# Side-chain swaps in an antibody against a DUF3006 protein

The surface that this antibody Fv covered on the DUF3006 domain-containing protein of Halalkalibacter oceani had two characters. Its strands offered aromatic and aliphatic side chains, bordered by polar and acidic residues, while its C-terminal tail offered a tyrosine amid charged residues.

Target sequence: MKAVIDRIVDQAFVVLLVGTEEKEMIFPKEAFSFPVKEGLQLDIELAGDQLLRAKKADTPNKADPLERLRKRQHSRYKRKER

Starting binder: VH: EVQLQQSGAELVRPGASVKLSCKASGYTFTERPLHWVKQTPVHGLEWIGAILPSEEVVVYNQKFKGKATLTADISSTTAYMELRSLTSEDSAVYFCISGDGDRGIGYWGQGTTLTVSS VL: DIVMTQSPSSLAVSAGEKVTLSCKSSQSLFDIYKNINLLAWYQQKPGLSPTLLIYWASVRSSGVPDRFTGSGSGTDFTLTITSVQAEDLAVYYCKQLLDLRTFGGGTKLEIK

This is the structural model for those sequences.
């Protein structure tokens, strides 16, 4: 399934937006065997809330990747300070 | 005020385990990662790992995998670190720290002294 | 691993003097996407926990006096204290923020 890296928190936690619903899921940076950065497109495999596999997504056409990222939003870590 | 109140000093035998606690107040516990750091005279400050309390997602420094286990209890706003198979090398002051985004590790607890002695 | 090297390991100065502390990283700490240096400075007074002084190499944390100045970029960073005060007696640590694992060895500042 498709995901995008929305942001990296405290240089240690990777926040993904998963699927067309853009469900927020959070994994340790070490769960990725490749360098990670914000905006990176991924193909992932899940078992419930567990990340089984992740790899960089292929780009199946020459469409602008930025179009896929324009809806990236807000994280729980930008929720209001109490 | 952000406050991190750590558990008291521990004197333990080699081979045992110990569970250190860090009670947070003055901020929303689930909105920041909580980090742990070890301080010794020989090695200075060493980052152990961090936890996101709500998700219980943990990141460890490779040096401390298998030694340290991080957990959190949202209802008591308390983070825990368990250290197992203790040796004299584990004698240190241990700090918990409330994260402060990409500006660095921000608010430190007062520290817990662990002494591993036969 | 990223190696953080601080110098000098210790020094003693008179109150009112200017001091310059060095921190060097084995890798660049510059984040080109955020246009910041991922470097922080901490102060640890005797018997107390470390406190954050400077983040992003040059930005003072809230409540930090303006005599503390962070500078540098890439691999070479400096903490300058203009007109040192008696209360500045501490160990000063730098820390890279690229992967959270390493601190510098610290610089002990004493006031004569």
């Amino acid at each position: 399934m498709k995901a995008v890296i929305d942001r990296i928190v405290d240089q240690a936690f990777v926040v993904l937006l998963v699927g067309t619903e853009e469900k927020e899921m959070i994994f340790p940076k070490e769960a990725f065997s490749f360098p990670v950065k914000e905006g990176l497109q991924l193909d992932i495999e899940l078992a419930g809330d567990q990340l089984l596999r992740a790899k960089k997504a292929d780009t199946p056409n020459k469409a602008d990747p930025l179009e896929r990222l324009r809806k990236r939003q807000h994280s729980r870590y930008k929720r209001k300070e109490r | 005020e952000v406050q991190l109140q750590q558990s008291g000093a521990e004197l333990v035998r080699p081979g045992a385990s110990v569970k250190l606690s860090c009670k947070a107040s003055g901020y929303t516990f689930t909105e920041r990662p909580l980090h742990w750091v070890k301080q010794t005279p020989v090695h200075g400050l060493e980052w152990i790992g961090a936890i996101l309390p709500s998700e219980e997602v943990v990141v460890y420094n490779q040096k401390f995998k298998g030694k340290a286990t991080l957990t959190a209890d949202i209802s008591s706003t308390t983070a825990y670190m368990e250290l197992r198979s203790l040796t004299s090398e584990d004698s240190a002051v241990y700090f918990c720290i409330s994260g402060d985004g990409d500006r660095g590790i921000g608010y430190w607890g007062q520290g817990t002294t662990l002494t591993v002695s036969s | 691993d990223i190696v953080m090297t601080q110098s000098p390991s210790s020094l003693a100065v008179s109150a009112g003097e200017k001091v310059t502390l060095s921190c060097k990283s084995s890798q660049s700490l510059f984040d080109i996407y955020k246009n910041i240096n991922l470097l922080a400075w901490y102060q640890q007074k005797p018997g107390l926990s470390p406190t954050l002084l400077i983040y992003w190499a040059s930005v003072r944390s809230s409540g930090v006096p303006d005599r503390f100045t962070g500078s540098g970029s890439g691999t070479d960073f400096t903490l300058t204290i203009t007109s040192v005060q008696a209360e500045d007696l501490a160990v000063y640590y730098c820390k890279q923020l690229l992967d959270l694992r390493t601190f510098g060895g610290g610089t002990k500042l004493e006031i004569k």

HC and LC mark the binder's heavy and light chains, each numbered sequentially rather than by an antibody scheme. All structures and binding outcomes here were computed, and none was measured.

## Design 1: HC G101Q and LC K34R

After HC G101Q and LC K34R, the binder likely bound tighter. The starting design had no reliably modelled placement on the target. Now HC Gln101, in CDR-H3, rested against target Asp10 and hydrogen-bonded to it through its own backbone, while LC Arg34, in CDR-L1, made no consistent contact. Glutamine may have steadied a loop that glycine left flexible, but neither swap was tested alone. Both were kept, making this the running best.

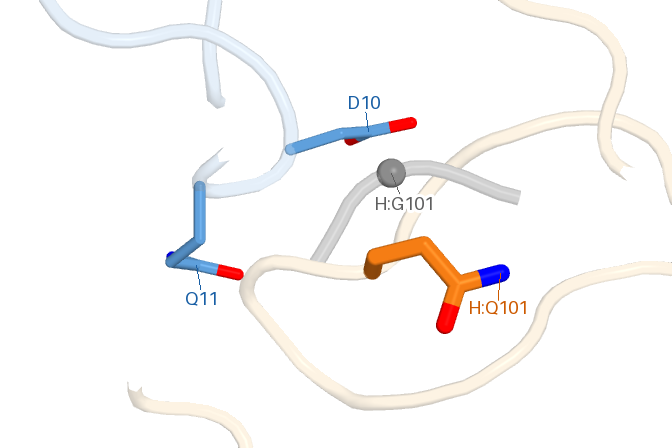
HC G101Q beside target Asp10 and Gln11, with the old side chain gray, the new one orange and target residues blue. These views use one predicted model apiece and draw its polar contacts as dashes; the description keeps to bonds found in a majority of the models.

## Design 2: HC D100R

The predicted effect of HC D100R on binding was strongly detrimental. HC Asp100, in CDR-H3, had only grazed target Asp10, yet with arginine the complex could not be modelled with confidence. A positive charge near an acid might look attractive, and that faint contact did not explain the loss. The swap was dropped.

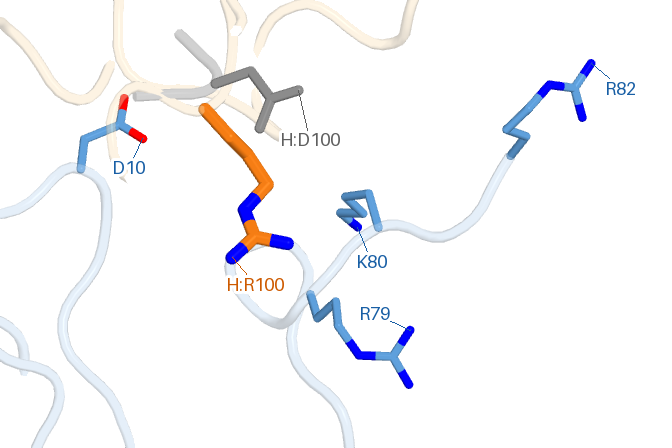
HC D100R with target Asp10, Arg79, Lys80 and Arg82.

## Design 3: HC H35R and LC D99S

HC H35R with LC D99S, compared with the running best, was predicted to reduce affinity. HC His35, in CDR-H1, had packed against target Asp10 and hydrogen-bonded to it, whereas LC Asp99, in CDR-L3, had merely brushed target Gln11. The variant had no dependable pose. Arginine may have been too long for the histidine's place, although either swap could have been responsible. Neither was kept.

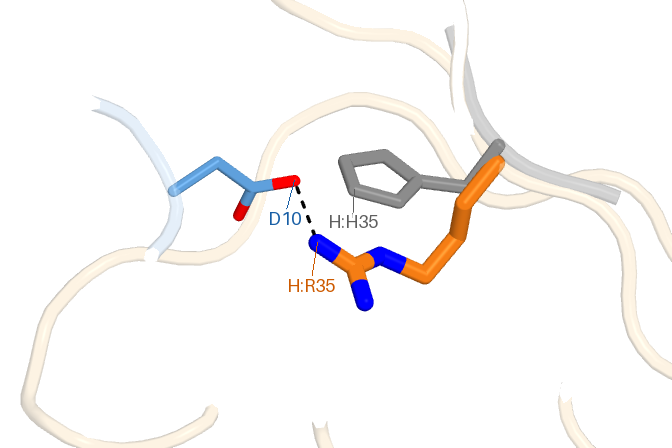
HC H35R with target Asp10.

## Design 4: HC L52R

Next came HC L52R, which hurt predicted binding. HC Leu52, in CDR-H2, had lain against target Phe13, Ile26 and Tyr77, joining the strands to the tail. Arginine still reached Phe13 and Ile26 but lost Tyr77, and the binder shifted. The backbone hydrogen bonds from HC Thr30 to target Arg76 and Tyr77 disappeared, as did the salt bridge from HC Glu55 to target Arg76. A long, charged side chain seemed poorly suited to this greasy junction, and leucine stayed.

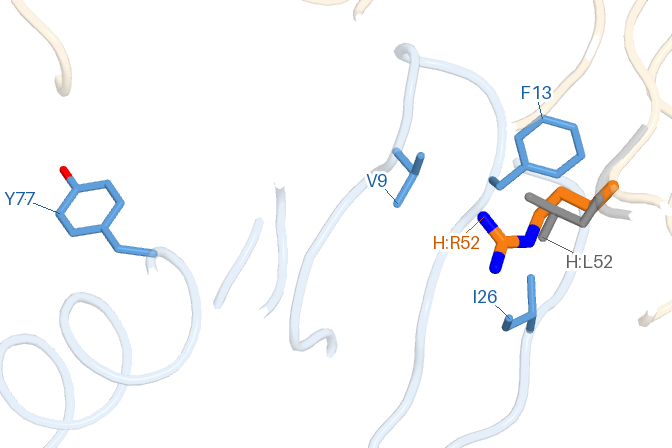
HC L52R among target Val9, Phe13, Ile26 and Tyr77.

## Design 5: HC D102Q

When HC D102Q was introduced into the running best, predicted binding declined. HC Asp102, in CDR-H3, had hydrogen-bonded to target Gln11, and with glutamine the binder's placement became uncertain. Glutamine can also form hydrogen bonds, so aspartate's charge or shorter reach may have mattered. The swap was discarded.

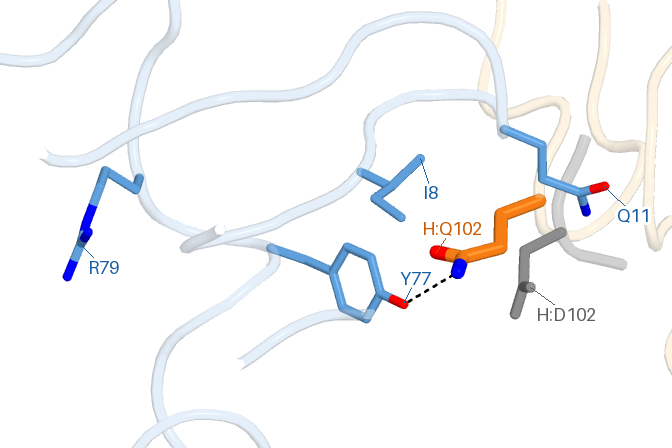
HC D102Q with target Ile8, Gln11, Tyr77 and Arg79.

## Design 6: HC E31D

Given HC E31D, the binder likely bound the target far better. HC Glu31, in CDR-H1, had simply leaned on target Arg76. Aspartate preserved that packing and added a salt bridge to Arg76, along with a backbone-to-backbone hydrogen bond with target Tyr77. The two acids differ by just one methylene group, so the gain probably came from geometry: the shorter one could pair with arginine while letting the main chains meet. This became the running best.

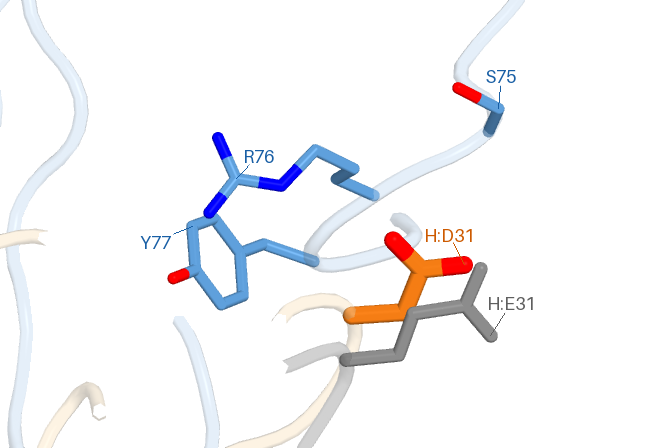
HC E31D beside target Ser75, Arg76 and Tyr77.

## Design 7: HC V59P

After HC V59P, the binder likely bound much more loosely. HC Val59, in CDR-H2, had covered target Ala12, Phe13 and Pro28, and no convincing pose survived its replacement. Proline is also nonpolar, but it restricts the backbone and lacks an amide hydrogen, so it may have distorted this part of the binder. Valine was retained.

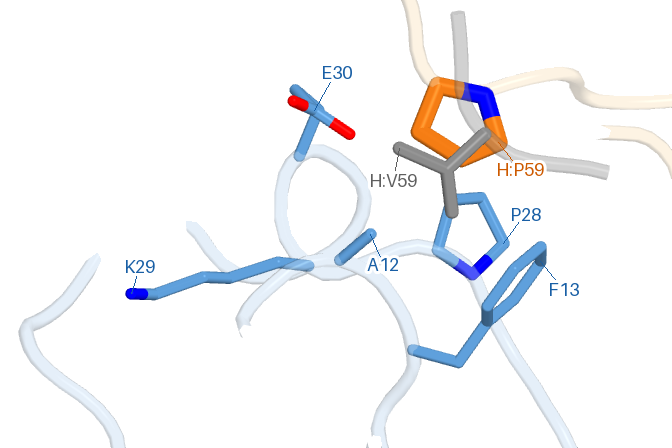
HC V59P with target Ala12, Phe13, Pro28, Lys29 and Glu30.

## Design 8: HC D100S and LC W56F

The computed effect of HC D100S with LC W56F was very unfavorable. HC Asp100 had only skimmed target Asp10, as LC Trp56, in CDR-L2, had skimmed target Glu81. Even so, the variant could not be placed reliably. These residues may have supported the binder's own loops, but the contacts did not settle the cause. Both swaps were dropped.

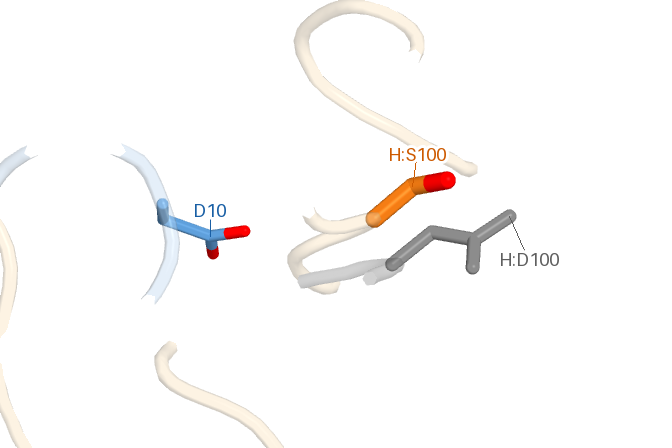
HC D100S with target Asp10.

## Design 9: HC D31E and HC D102G

Relative to the running best, HC D31E with HC D102G was predicted to reduce affinity sharply. The first swap removed the aspartate that engaged target Arg76 and Tyr77. The second removed a side chain that by now rested on target Lys80, and no trustworthy pose remained. Reversing the earlier gain probably contributed, and glycine may also have loosened CDR-H3. Both aspartates stayed.

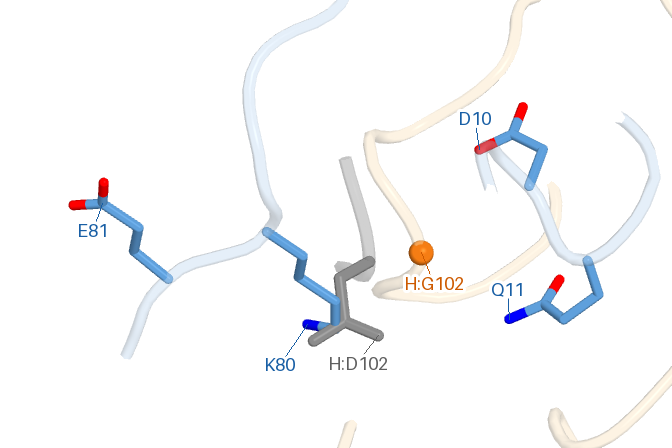
HC D102G with target Asp10, Gln11, Lys80 and Glu81.

## Design 10: HC L52I

Consider HC L52I: it badly hurt predicted binding. Where leucine had fitted against target Phe13, Ile26 and Tyr77, isoleucine left the binder without a well-defined placement. The two are equal in size and similarly hydrophobic, but isoleucine branches closer to the backbone. Together with the arginine result, this suggested that the site depended on leucine's particular shape. The swap was rejected.

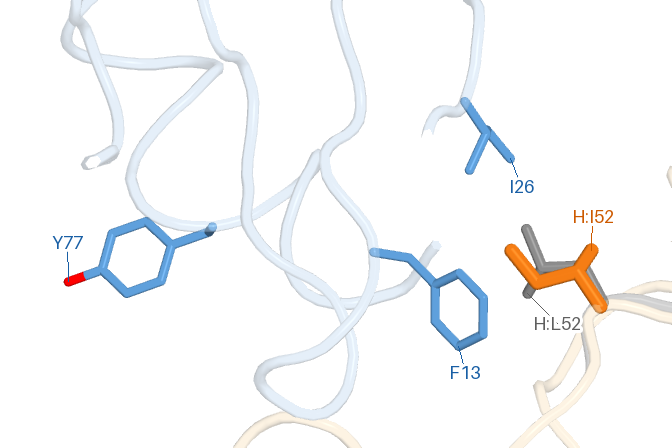
HC L52I among target Phe13, Ile26 and Tyr77.

## Design 11: LC L98Q

When LC L98Q entered the running best, predicted binding fell steeply. LC Leu98, in CDR-L3, had made only glancing contact with target Gln11. Glutamine formed a hydrogen bond from its backbone to target Lys29, but the main-chain bond between HC Asp31 and target Tyr77 was lost. A local gain apparently cost a more valuable contact elsewhere, and leucine was kept.

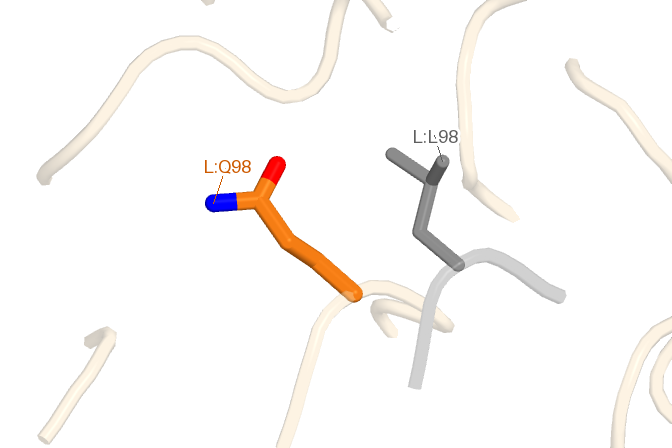
LC L98Q, with no target residue near enough to be drawn.

## Design 12: LC Y33D

With LC Y33D, the binder was expected to bind the target better. LC Tyr33, in CDR-L1, had hydrogen-bonded through its backbone to target Arg82. Aspartate scarcely reached that residue, but neighboring LC Arg34 gained packing against target Lys80. A small acid may have suited the largely basic tail and let its neighbor settle in. This became the running best.

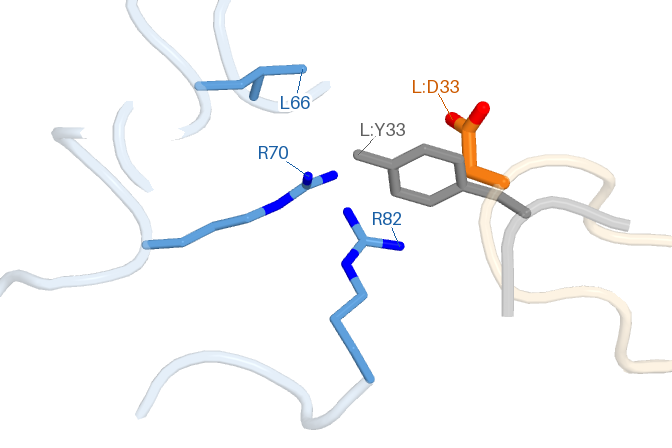
LC Y33D with target Leu66, Arg70 and Arg82.

## Design 13: HC V59P and LC D31N

After HC V59P and LC D31N, the binder likely held the target far more weakly. HC Val59 had sat against target Ala12, Phe13 and Pro28, while LC Asp31, in CDR-L1, had no lasting target contact. No reliable pose emerged. Proline alone had done the same earlier, making it the likelier cause. Neither swap was carried forward.

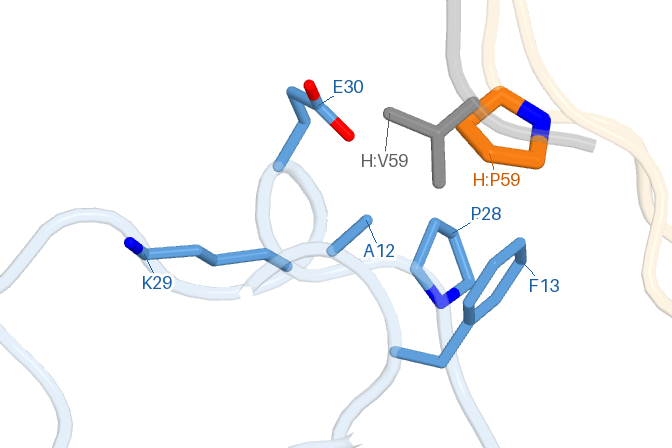
HC V59P laid onto the earlier design's pose, with target Ala12, Phe13, Pro28, Lys29 and Glu30.

## Design 14: HC D100R

The predicted effect of HC D100R on the updated running best was again severely detrimental. HC Asp100 had no persistent target contact here, and arginine managed only a light touch on target Glu81. The contacts did not explain the result, though aspartate may have helped shape CDR-H3 or offset positive charge near the tail. It stayed in place.

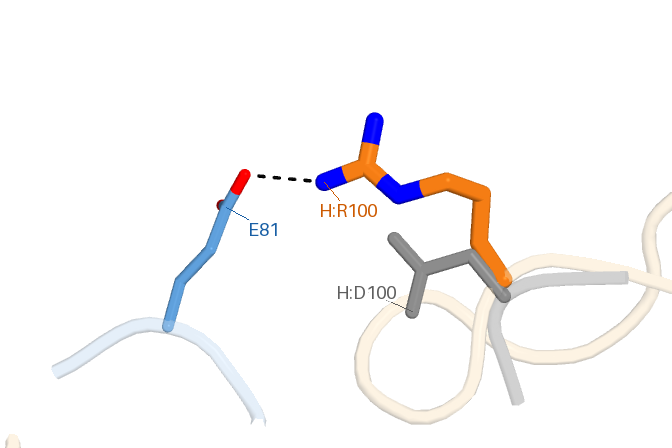
HC D100R with target Glu81.

## Design 15: HC R103Q

HC R103Q, set against the running best, was predicted to lower affinity. HC Arg103, in CDR-H3, had formed a salt bridge with target Glu81, whereas neutral glutamine just grazed target Lys80. LC Arg34 also lost its hydrogen bond to the backbone of target Glu81. New packing between LC Trp56 and target Arg82 apparently did not compensate, and the swap was dropped.

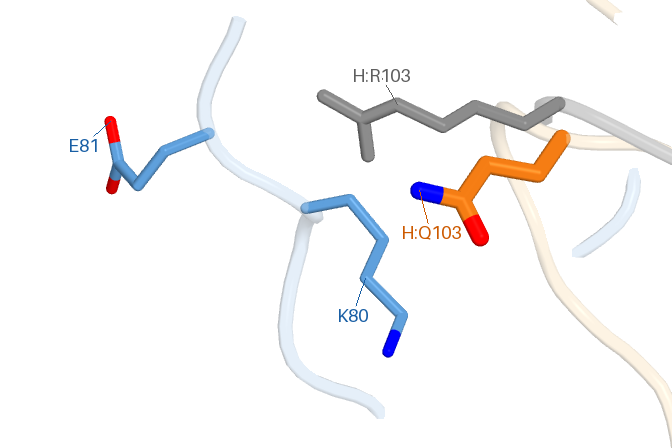
HC R103Q beside target Lys80 and Glu81.

## Design 16: LC D31N and LC R34M

Take LC D31N with LC R34M: the pair greatly hurt predicted binding. LC position 31 made no stable target contact with either side chain. LC Arg34 had packed against target Lys80 and Arg82, despite the like charge of Lys80, and had hydrogen-bonded to the backbone of target Glu81. Methionine instead bonded through its own backbone to target Arg82.

Elsewhere, HC Asp100 gained a salt bridge with target Lys80, and HC Gln101 a hydrogen bond to the backbone of target Lys78. However, HC Arg103 came close to the like-charged target Lys80, HC Thr30 lost its bond to target Arg76, and HC Asp31 lost both its packing on target Arg76 and its main-chain bond with target Tyr77. The tail seemed to have traded CDR-H1 for CDR-H3 at a net cost. Neither swap could be blamed alone, and neither was kept.

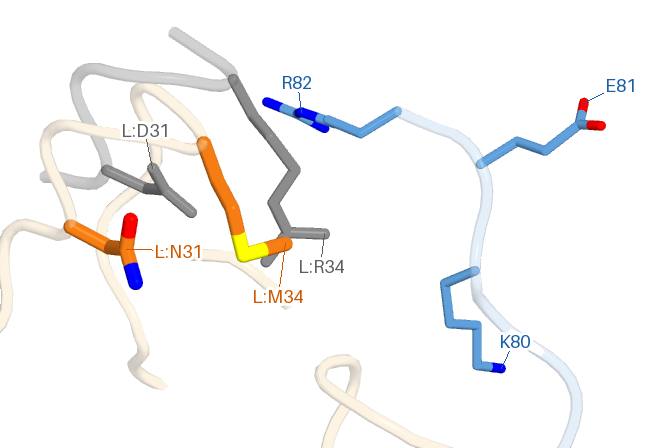
LC R34M and LC D31N with target Lys80, Glu81 and Arg82.

## The resulting binder

Design 12 was the best overall, carrying HC E31D, HC G101Q, LC Y33D and LC K34R. Its interface was modelled with confidence, and it was predicted to bind far better than the start.

Final binder: VH: EVQLQQSGAELVRPGASVKLSCKASGYTFTDRPLHWVKQTPVHGLEWIGAILPSEEVVVYNQKFKGKATLTADISSTTAYMELRSLTSEDSAVYFCISGDQDRGIGYWGQGTTLTVSS VL: DIVMTQSPSSLAVSAGEKVTLSCKSSQSLFDIDRNINLLAWYQQKPGLSPTLLIYWASVRSSGVPDRFTGSGSGTDFTLTITSVQAEDLAVYYCKQLLDLRTFGGGTKLEIK

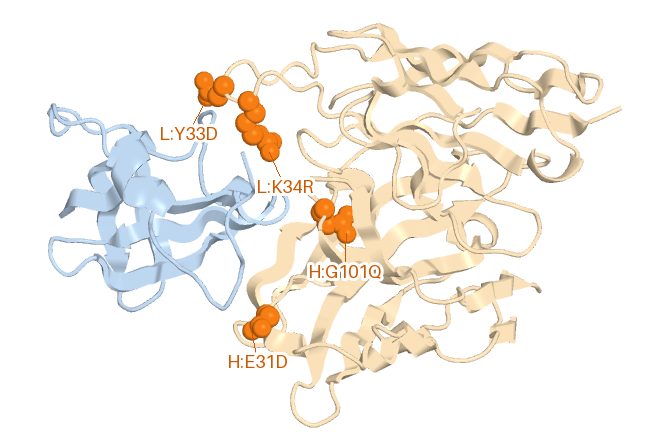
The whole final complex, with the target pale blue, the binder pale orange and side chains that differ from the start as orange spheres.

## What this target wanted from a binder

The predictions favored a closely fitted nonpolar cover for target Phe13 and its neighbors, supplied by HC Pro33, Ala50, Leu52, Val57 and Val59. Beside it, they favored a grip on target Arg76 and Tyr77 through HC Thr30, HC Glu55 and a short acid at HC position 31. Several designs with weaker predicted binding lost part of that grip, even while gaining other contacts.

Around this core, HC His35 and Gln101 met target Asp10, LC Leu97 and Leu100 met target Gln11, and LC Arg101 paired with target Glu30. Near the tail's end, the models favored arginine at HC 103 and aspartate at HC 102 and LC 33, with less direct support for arginine at LC 34.

The predictions argued against arginine or isoleucine at HC 52, proline at HC 59 and glutamine at LC 98. They also disfavored replacing HC Asp100, most clearly with arginine, even though that aspartate hardly met the target.